User: The target is a homeodomain-like domain-containing protein from Actinomycetes, possibly just one domain of it, and the binder is a 77-residue minibinder.

Target sequence: MTVTVEQILSTDITADARAVTAAAVAELDRRADAIAGVPPVPGTPEWEAEQGTDAPLHRETAWRLAAFRIGLAAGLDPLPHLVGLRHTGVSWDTIGRAAGITRQSAHERWAARVSAVVEGRDRAGLQPGARS

Starting binder: MEFEDVEDMRITLRSLLPYAAVSGGNYDLEEFYQAIMDVYNGLKEAQAKGEAPEETSETLKKAEPWREFLEKERRAA

A model of the two together, with the target as the first chain:
């Protein structure tokens, strides 16, 4: 039994593509965790020791930058990580440096798409972690 | 569902994690709890549908300690 080229071209591969992407995202998360570290479990002495310090935000920023760099290099959609980076106040200059392009190029490439997502979350009234 | 997909829920959870620490305890407990519960409930719905099962399961593992912690904080408030 031989599958034809025409059969392949007409096959619905949406679910297969989503499965590949989900597996890649799961692996990306594990690698970013290894580079940037994971937060302590809330309520533990380790977590309590960090309260009132910059360590939690610093770790989350480092994590998102690592995930952004890995994902971009691996050809994954960077938008989810860019949204998180902008939401927490990371500059387009830093995003550009992470991507190996200029601040202007990064802004031109992604700012409108990021703004659309952030505006949607702002209308929902939720902005935890926003920089003061 | 307020979220586009499981990836959106995962990214949203990651944005919430430093909130309490960065705020220095100066945050609205009910708003934070509701945000965590929105993510948690969305993940439970995705789990029931079998949507992105590995990502859903891993994200639930990360969300569960926060749900438990915040429920405890609400009862003490």
């Amino acid at each position: 039994m031989t599958v034809t080229v025409e059969q392949i071209l007409s096959t619905d591969i949406t679910a297969d593509a989503r499965a590949v992407t989900a597996a890649a995202v799961a692996e990306l998360d594990r690698r970013a965790d290894a580079i940037a570290g994971v937060p302590p479990v809330p309520g533990t002495p380790e977590w309590e020791a960090e309260q009132g310090t910059d360590a939690p935000l610093h770790r989350e920023t480092a994590w998102r930058l690592a995930a952004f760099r890995i994902g971009l290099a691996a050809g994954l959609d960077p938008l989810p990580h860019l949204v998180g980076l902008r939401h927490t106040g990371v500059s387009w200059d830093t995003i550009g440096r992470a991507a190996g392009i200029t601040r202007q190029s990064a802004h031109e490439r992604w700012a409108a798409r990021v703004s659309a997502v952030v505006e949607g979350r702002d209308r929902a009234g939720l902005q935890p972690g926003a920089r003061s | 569902m307020e979220f586009e997909d499981v990836e959106d829920m995962r990214i949203t959870l990651r944005s919430l994690l430093p909130y309490a620490a960065v705020s220095g305890g100066n945050y609205d407990l009910e708003e934070f709890y509701q945000a965590i519960m929105d993510v948690y409930n969305g993940l439970k719905e995705a789990q029931a549908k079998g949507e992105a099962p590995e990502e859903t399961s891993e994200t639930l593992k990360k969300a569960e300690p926060w749900r438990e912690f915040l429920e405890k904080e609400r009862r003490a408030a």

What is the site like?

Model: It is mostly helical, mixing charged residues such as Asp29, Arg30, Asp33, Glu60 and Arg64 with nonpolar ones such as Val25, Trp47, Pro56, Leu57 and Trp63. A loop carrying Pro39 and Pro42 borders it. The binder faces this surface with its first and third helices. All structures and effects on binding here are computed, with nothing measured in an assay.

User: Binder Ile11, in helix 1, rests against target Pro80, while binder Leu17 grazes target Glu60. Would you expect I11D/L17T to help the binder engage the target?

Model: Yes, it is predicted to help, and this variant becomes the incumbent, the best design so far and the base for further mutations. Asp11 forms a salt bridge with target Arg121, while Thr17 has no lasting contact. The binder shifts: its Ala21 makes a backbone hydrogen bond with target Gly52, and its Arg14 settles against target Glu60 while losing a backbone hydrogen bond to target Arg64. The new charge pair may contribute, but neither mutation can be credited alone.

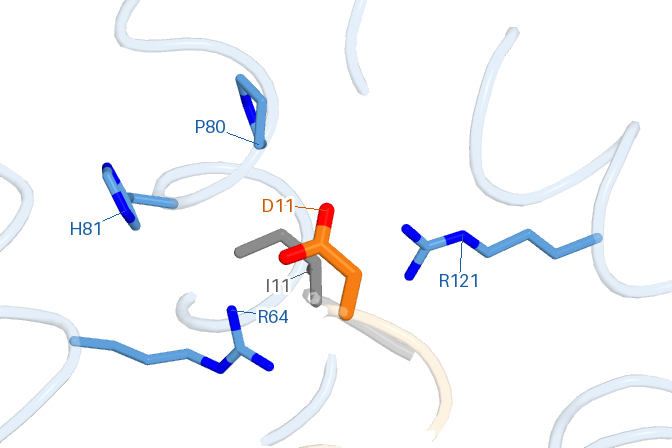
I11D is shown with the old side chain in gray, the new one in orange, and target Arg64, Pro80, His81 and Arg121 in blue. These views use one predicted model apiece and draw its polar contacts as dashes; a bond that most other predictions lack is treated as absent in the text.

User: Met1, at the binder's tip, only brushes target Leu126. Does M1L disrupt association?

Model: No, predicted association is about the same, so Met1 stays. Leu1 finds no stable partner, which suggests this end contributes little.

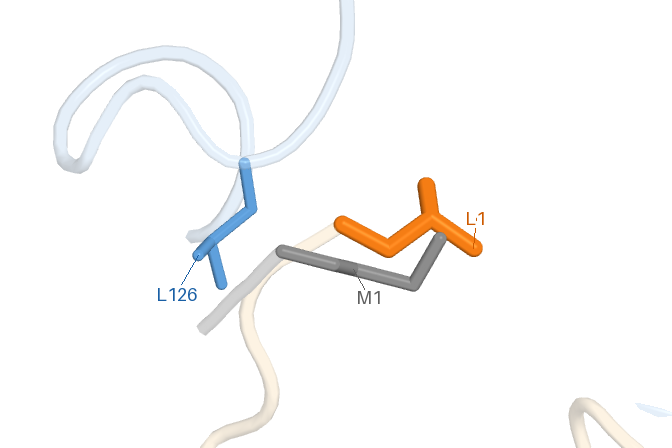
M1L is shown with target Leu126.

User: In helix 1, Arg14 lies against target Glu60 and Trp63, forms a salt bridge with that glutamate, and sits near the like charge of target Arg64. Binder Ser15 skims target Arg64 and Arg121. Following R14E/S15N, how does binding compare with the incumbent's?

Model: It is predicted to be far worse, and the pair is dropped. The binder can no longer be placed reliably, so new contacts can't be read. A negative charge facing target Glu60 is a plausible cause, though this variant doesn't separate the mutations.

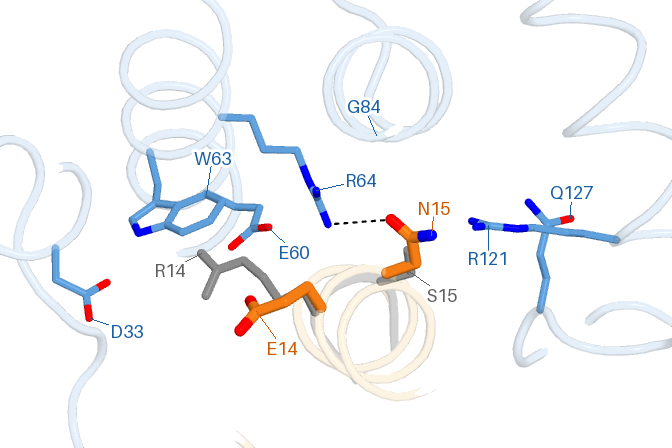
R14E/S15N is shown with target residues including Asp33, Glu60, Trp63, Arg64 and Arg121.

User: Glu7, also in helix 1, makes glancing contact with target Pro80. Does E7M give better affinity than the incumbent has?

Model: No, predicted affinity is about equal, and Glu7 stays. Met7 leans on target Val25, and binder Phe3 gains contact with target Arg18, Thr21 and Ala22. The contacts don't explain why this extra packing brings no benefit.

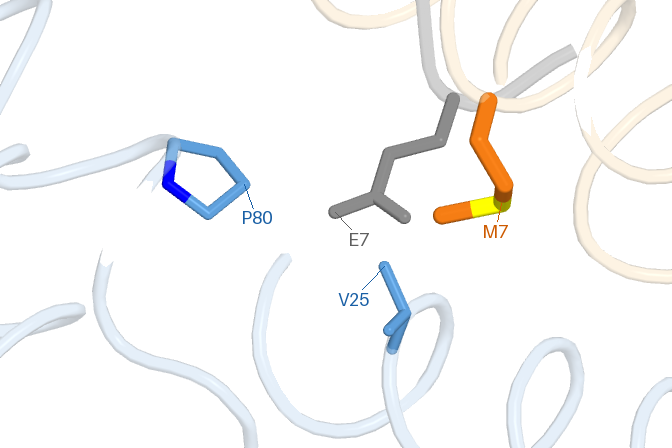
E7M is shown with target Val25 and Pro80.

User: Arg10 in helix 1 lies along target Val25 and Asp29, making a salt bridge with the latter. Is R10N something I'd regret ordering?

Model: Probably, since modelled binding gets far worse. Arg10 is kept. No dependable bound arrangement emerges with asparagine, which gives up both reach and positive charge, and either loss could matter.

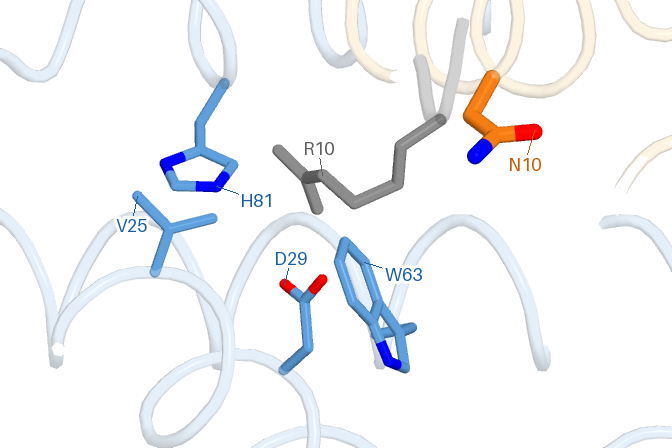
R10N is shown with target Val25, Asp29, Trp63 and His81.

User: In the binder's helix 3, Lys62 forms a salt bridge with target Asp33. Would you expect K62E to help engagement?

Model: No, it is expected to hinder engagement, so Lys62 remains. Glu62 holds no steady contact, and the bridge from binder Arg14 to target Glu60 also goes. An acid is probably unwelcome beside this acidic stretch of the target.

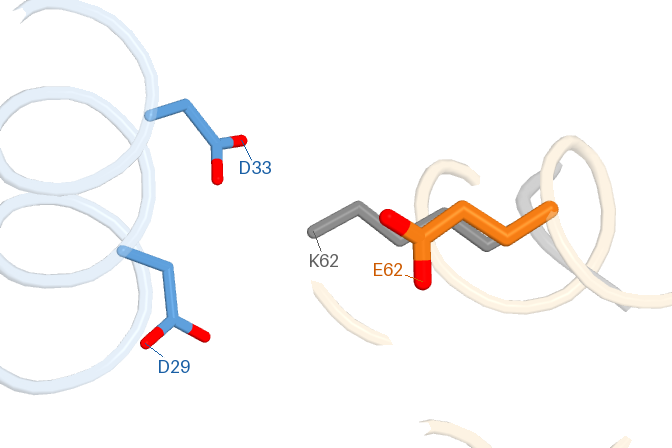
K62E is shown with target Asp29 and Asp33.

User: Binder Arg10 pairs with target Asp29, and binder Arg14 with target Glu60. Does R10Y/R14W disrupt association?

Model: Yes, predicted association is severely disrupted, and the incumbent stands. There is no trustworthy pose to inspect. Losing both positive charges against an acidic surface may be responsible, as may fitting bulky rings on neighboring helical turns.

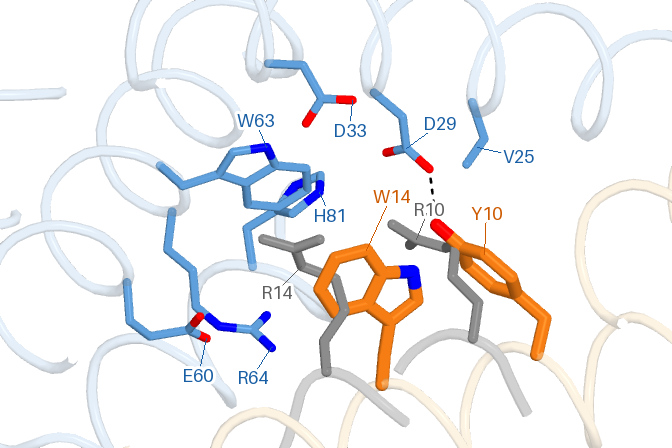
R10Y/R14W is shown with target Val25, Asp29, Asp33, Glu60, Trp63, Arg64 and His81.

User: Following R14W alone, replacing the arginine that meets target Glu60 and Trp63, how does the binder compare?

Model: It is predicted to bind worse than the incumbent and is set aside. Trp14 makes a backbone hydrogen bond to target Arg64, but the binder moves and its Ala21 loses the bond to target Gly52. Bulk apparently can't replace the salt bridge. The milder loss suggests that R10Y added to the damage in the double mutant.

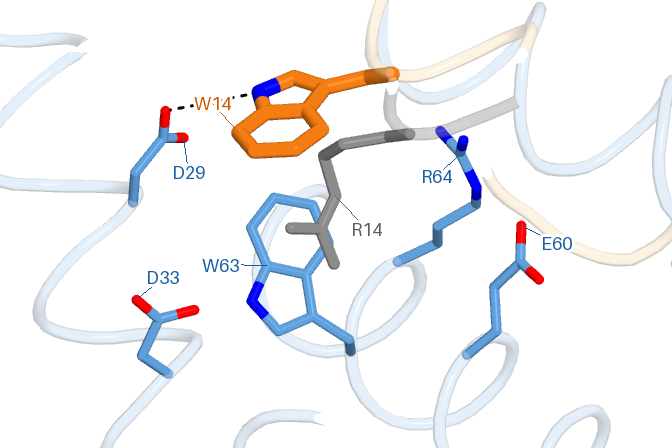
R14W is shown with target Asp29, Asp33, Glu60, Trp63 and Arg64.

User: Does R14E by itself, reversing the charge that pairs with target Glu60, give better affinity?

Model: No, computed affinity is far poorer, so Arg14 stays. Again the binder has no reliable placement, showing that this mutation suffices without S15N. Repulsion from target Glu60 and nearby Asp33 likely outweighs any attraction to target Arg64.

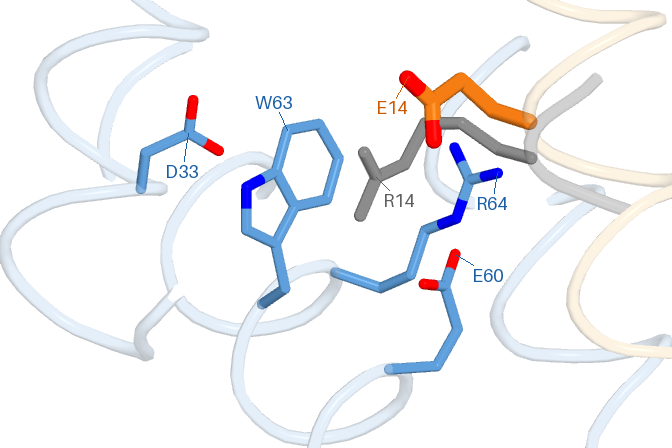
R14E is shown with target Asp33, Glu60, Trp63 and Arg64.

User: Ala21, late in helix 1, touches target Pro56 and shares a backbone hydrogen bond with target Gly52. Would I regret ordering A21L?

Model: Probably, as predicted binding gets worse, and Ala21 is retained. The pose shifts, Leu21 has no persistent contact, and binder Arg14 stops packing against target Glu60. Leucine seems too large for a spot where the backbones approach so closely.

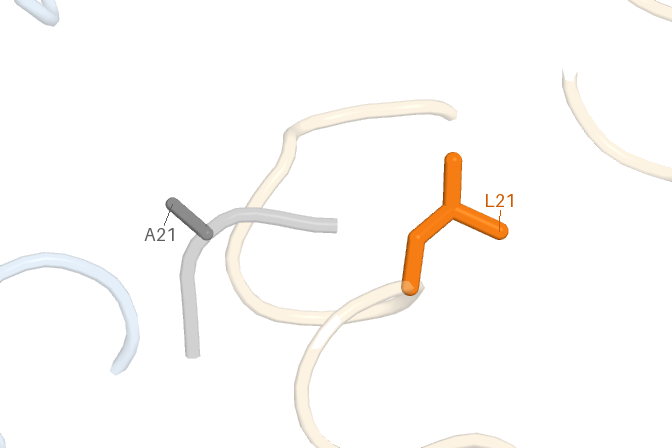
A21L is shown with the old binder laid onto the new pose and no target residue near enough to draw.

User: Glu58, in helix 3, only just reaches target Arg30. Would you expect E58D to help engagement?

Model: Yes, it is predicted to help greatly, and this variant becomes the incumbent. Asp58 forms a salt bridge with target Arg30. The charge is unchanged, so the shorter side chain probably positions it better. The gain comes even though binder Glu55 now sits near the like charge of target Asp29, and binder Arg10 loses its packing against that aspartate.

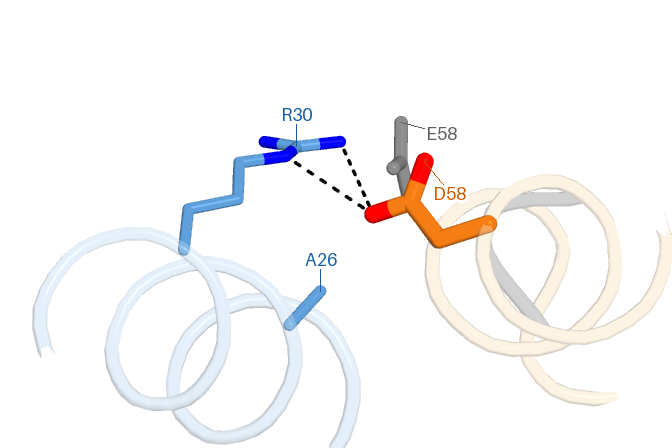
E58D is shown with target Ala26 and Arg30.

User: Binder Ala35, in helix 2, has no regular target contact, and binder Ala52, in a loop, grazes target Ala22. Does A35G/A52L disrupt association?

Model: Yes, modelled association is badly disrupted, and neither mutation is kept. Neither new residue holds onto the target, but the binder shifts. Its Asp11 loses a salt bridge with target Arg64, and its Arg14 loses one with target Asp33 along with packing against Glu60. Binder Arg10 and Glu55 gain contact with target Val25 and Ala23, respectively. Glycine might loosen the helix or leucine might redirect the loop, but their effects can't be separated.

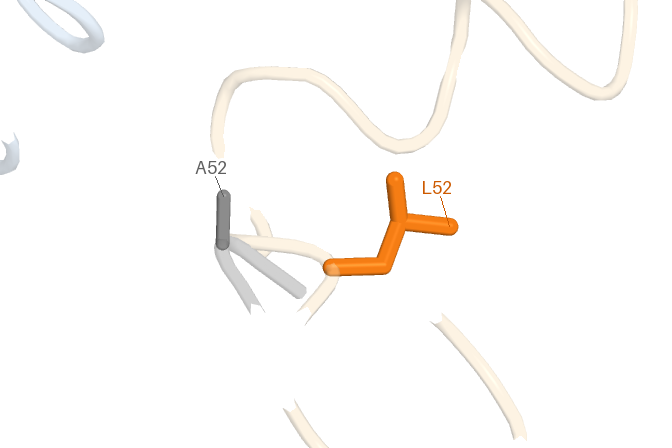
A52L is shown with the old binder overlaid on the new pose and no target residue within drawing range.

User: Back to binder Ala21, beside target Gly52 and Pro56. Following A21G, how does binding compare?

Model: It is predicted to be comparable, so the incumbent keeps alanine. The pose adjusts, and Gly21 makes a backbone hydrogen bond to target Gln51 instead. Together with A21L, this suggests that smallness is what matters here.

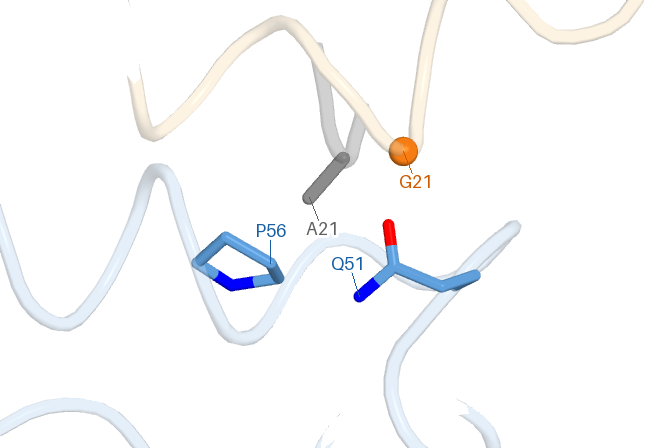
A21G is shown with target Gln51 and Pro56.

User: Pro18, in helix 1, sits against target Pro56 and Glu60. Does P18L give better affinity than the incumbent has?

Model: Yes, predicted affinity is better, and Leu18 is carried forward. It keeps those contacts and adds target Leu57. Binder Thr17 now meets target Pro39 and Trp47, and binder Arg10 meets target Trp63, though binder Phe69 leaves Trp47. Leucine probably covers this nonpolar patch more fully, and it restores a backbone hydrogen bond donor that may steady the helix.

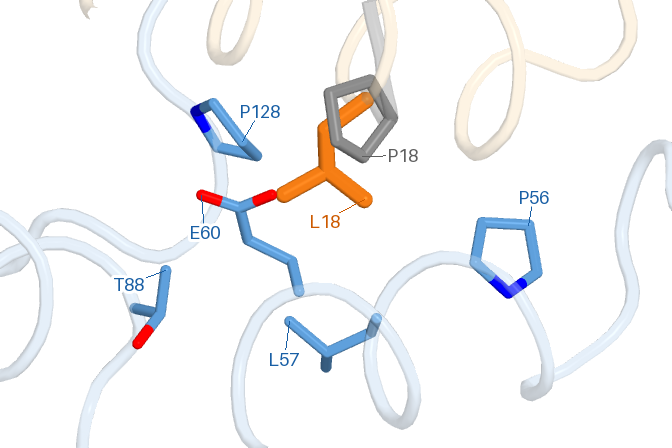
P18L is shown with target Pro56, Leu57, Glu60, Thr88 and Pro128.

User: Val22, in helix 1, has no consistent contact with the target. Is V22L an order I'd regret?

Model: Not really, since computed binding is essentially unchanged. Val22 stays. Leu22 merely brushes target Leu57 and Pro128, probably too lightly to matter.

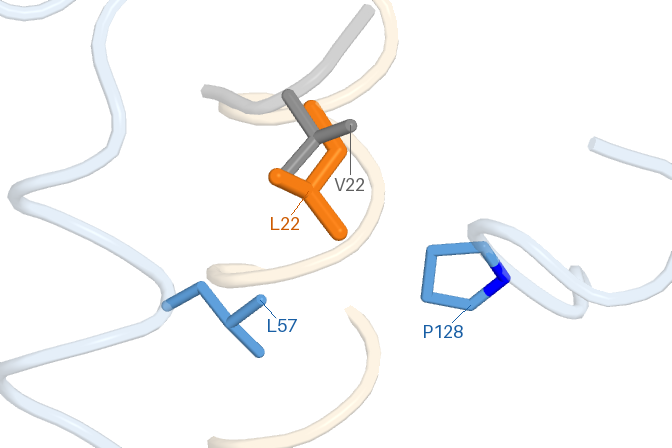
V22L is shown with target Leu57 and Pro128.

User: Binder Thr17 now rests on target Pro39 and Trp47. Would you expect T17W to help engagement?

Model: No, predicted engagement seems unaffected, and Thr17 remains. Trp17 lies against the same partners, so the larger ring appears to fit without adding anything useful.

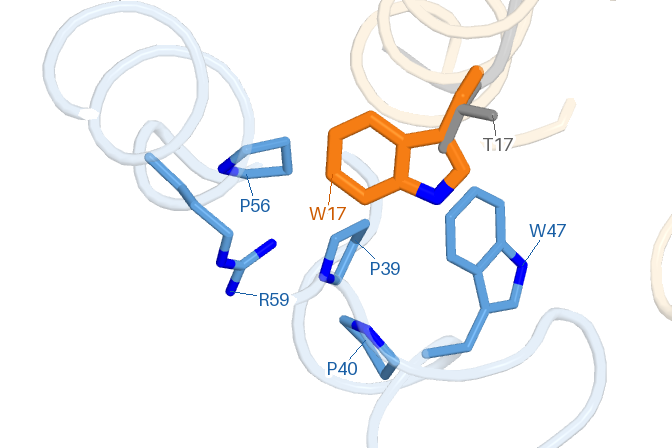
T17W is shown with target Pro39, Pro40, Trp47, Pro56 and Arg59.

User: Binder Arg10 now bridges to target Asp29 and touches Trp63, close to the like charge of Arg64. Trp66, in helix 3, lies against target Pro42 and Trp47. Does R10Y/W66Y disrupt association?

Model: No, predicted association is about the same, and the incumbent stands. Tyr10 fits against target Asp29 and Trp63, while Tyr66 keeps the old partners and adds a hydrogen bond to target Trp47. That tryptophan regains binder Phe69 but loses binder Thr17 and Ala20, and Thr17 also leaves target Pro39. Position 10 may therefore need size more than charge when Arg14 is present, although W66Y could be masking a cost.

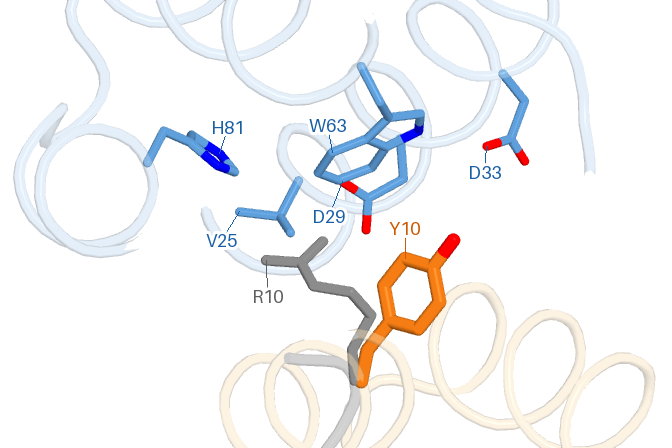
R10Y is shown with target Val25, Asp29, Asp33, Trp63 and His81.

User: Which design is best overall?

Model: The one carrying I11D/L17T/P18L/E58D. It is predicted to bind far better than the start, with a confidently modelled interface.

Its sequence is: MEFEDVEDMRDTLRSLTLYAAVSGGNYDLEEFYQAIMDVYNGLKEAQAKGEAPEETSDTLKKAEPWREFLEKERRAA

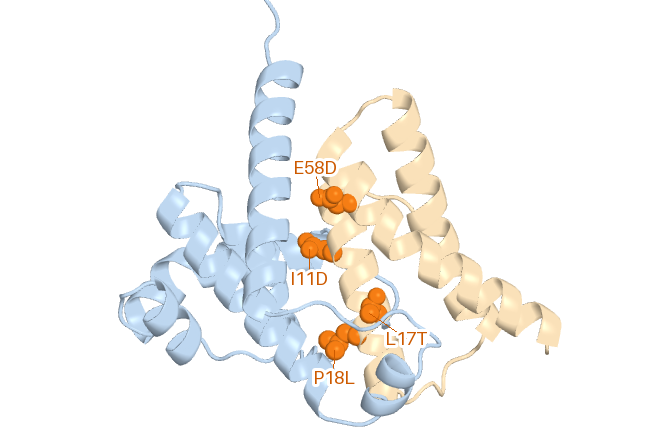
The whole final complex is shown with the target in pale blue, the binder in pale orange, and side chains that differ from the start as orange spheres.

User: What does this target want from a binder?

Model: The predictions favor positive side chains facing its acidic residues: binder Arg14 against target Asp33 and Glu60, and binder Lys62 against Asp33. Binder position 10 seems to need a large side chain reaching target Asp29 and Trp63, either arginine or, at least alongside W66Y, tyrosine. Acids suit the target's arginines, most clearly binder Asp58 at Arg30. Binder Glu54 also pairs with Arg30, and binder Asp11 with Arg64, though neither contribution is isolated.

For packing, they favor leucine at binder position 18, over target Pro56 and Leu57, and a small residue at 21. Binder Pro65, Trp66 and Phe69 cover the target loop around Pro42, while binder Thr17, Ala20, Ala21 and Trp66 surround target Trp47.

The substitutions tried singly at binder positions 1, 7, 17 and 22 bring no predicted gain. The predictions argue against acids at 14 or 62, tryptophan at 14, asparagine at 10, bulk at 21, and the A35G/A52L pair, even though those two residues hardly meet the target.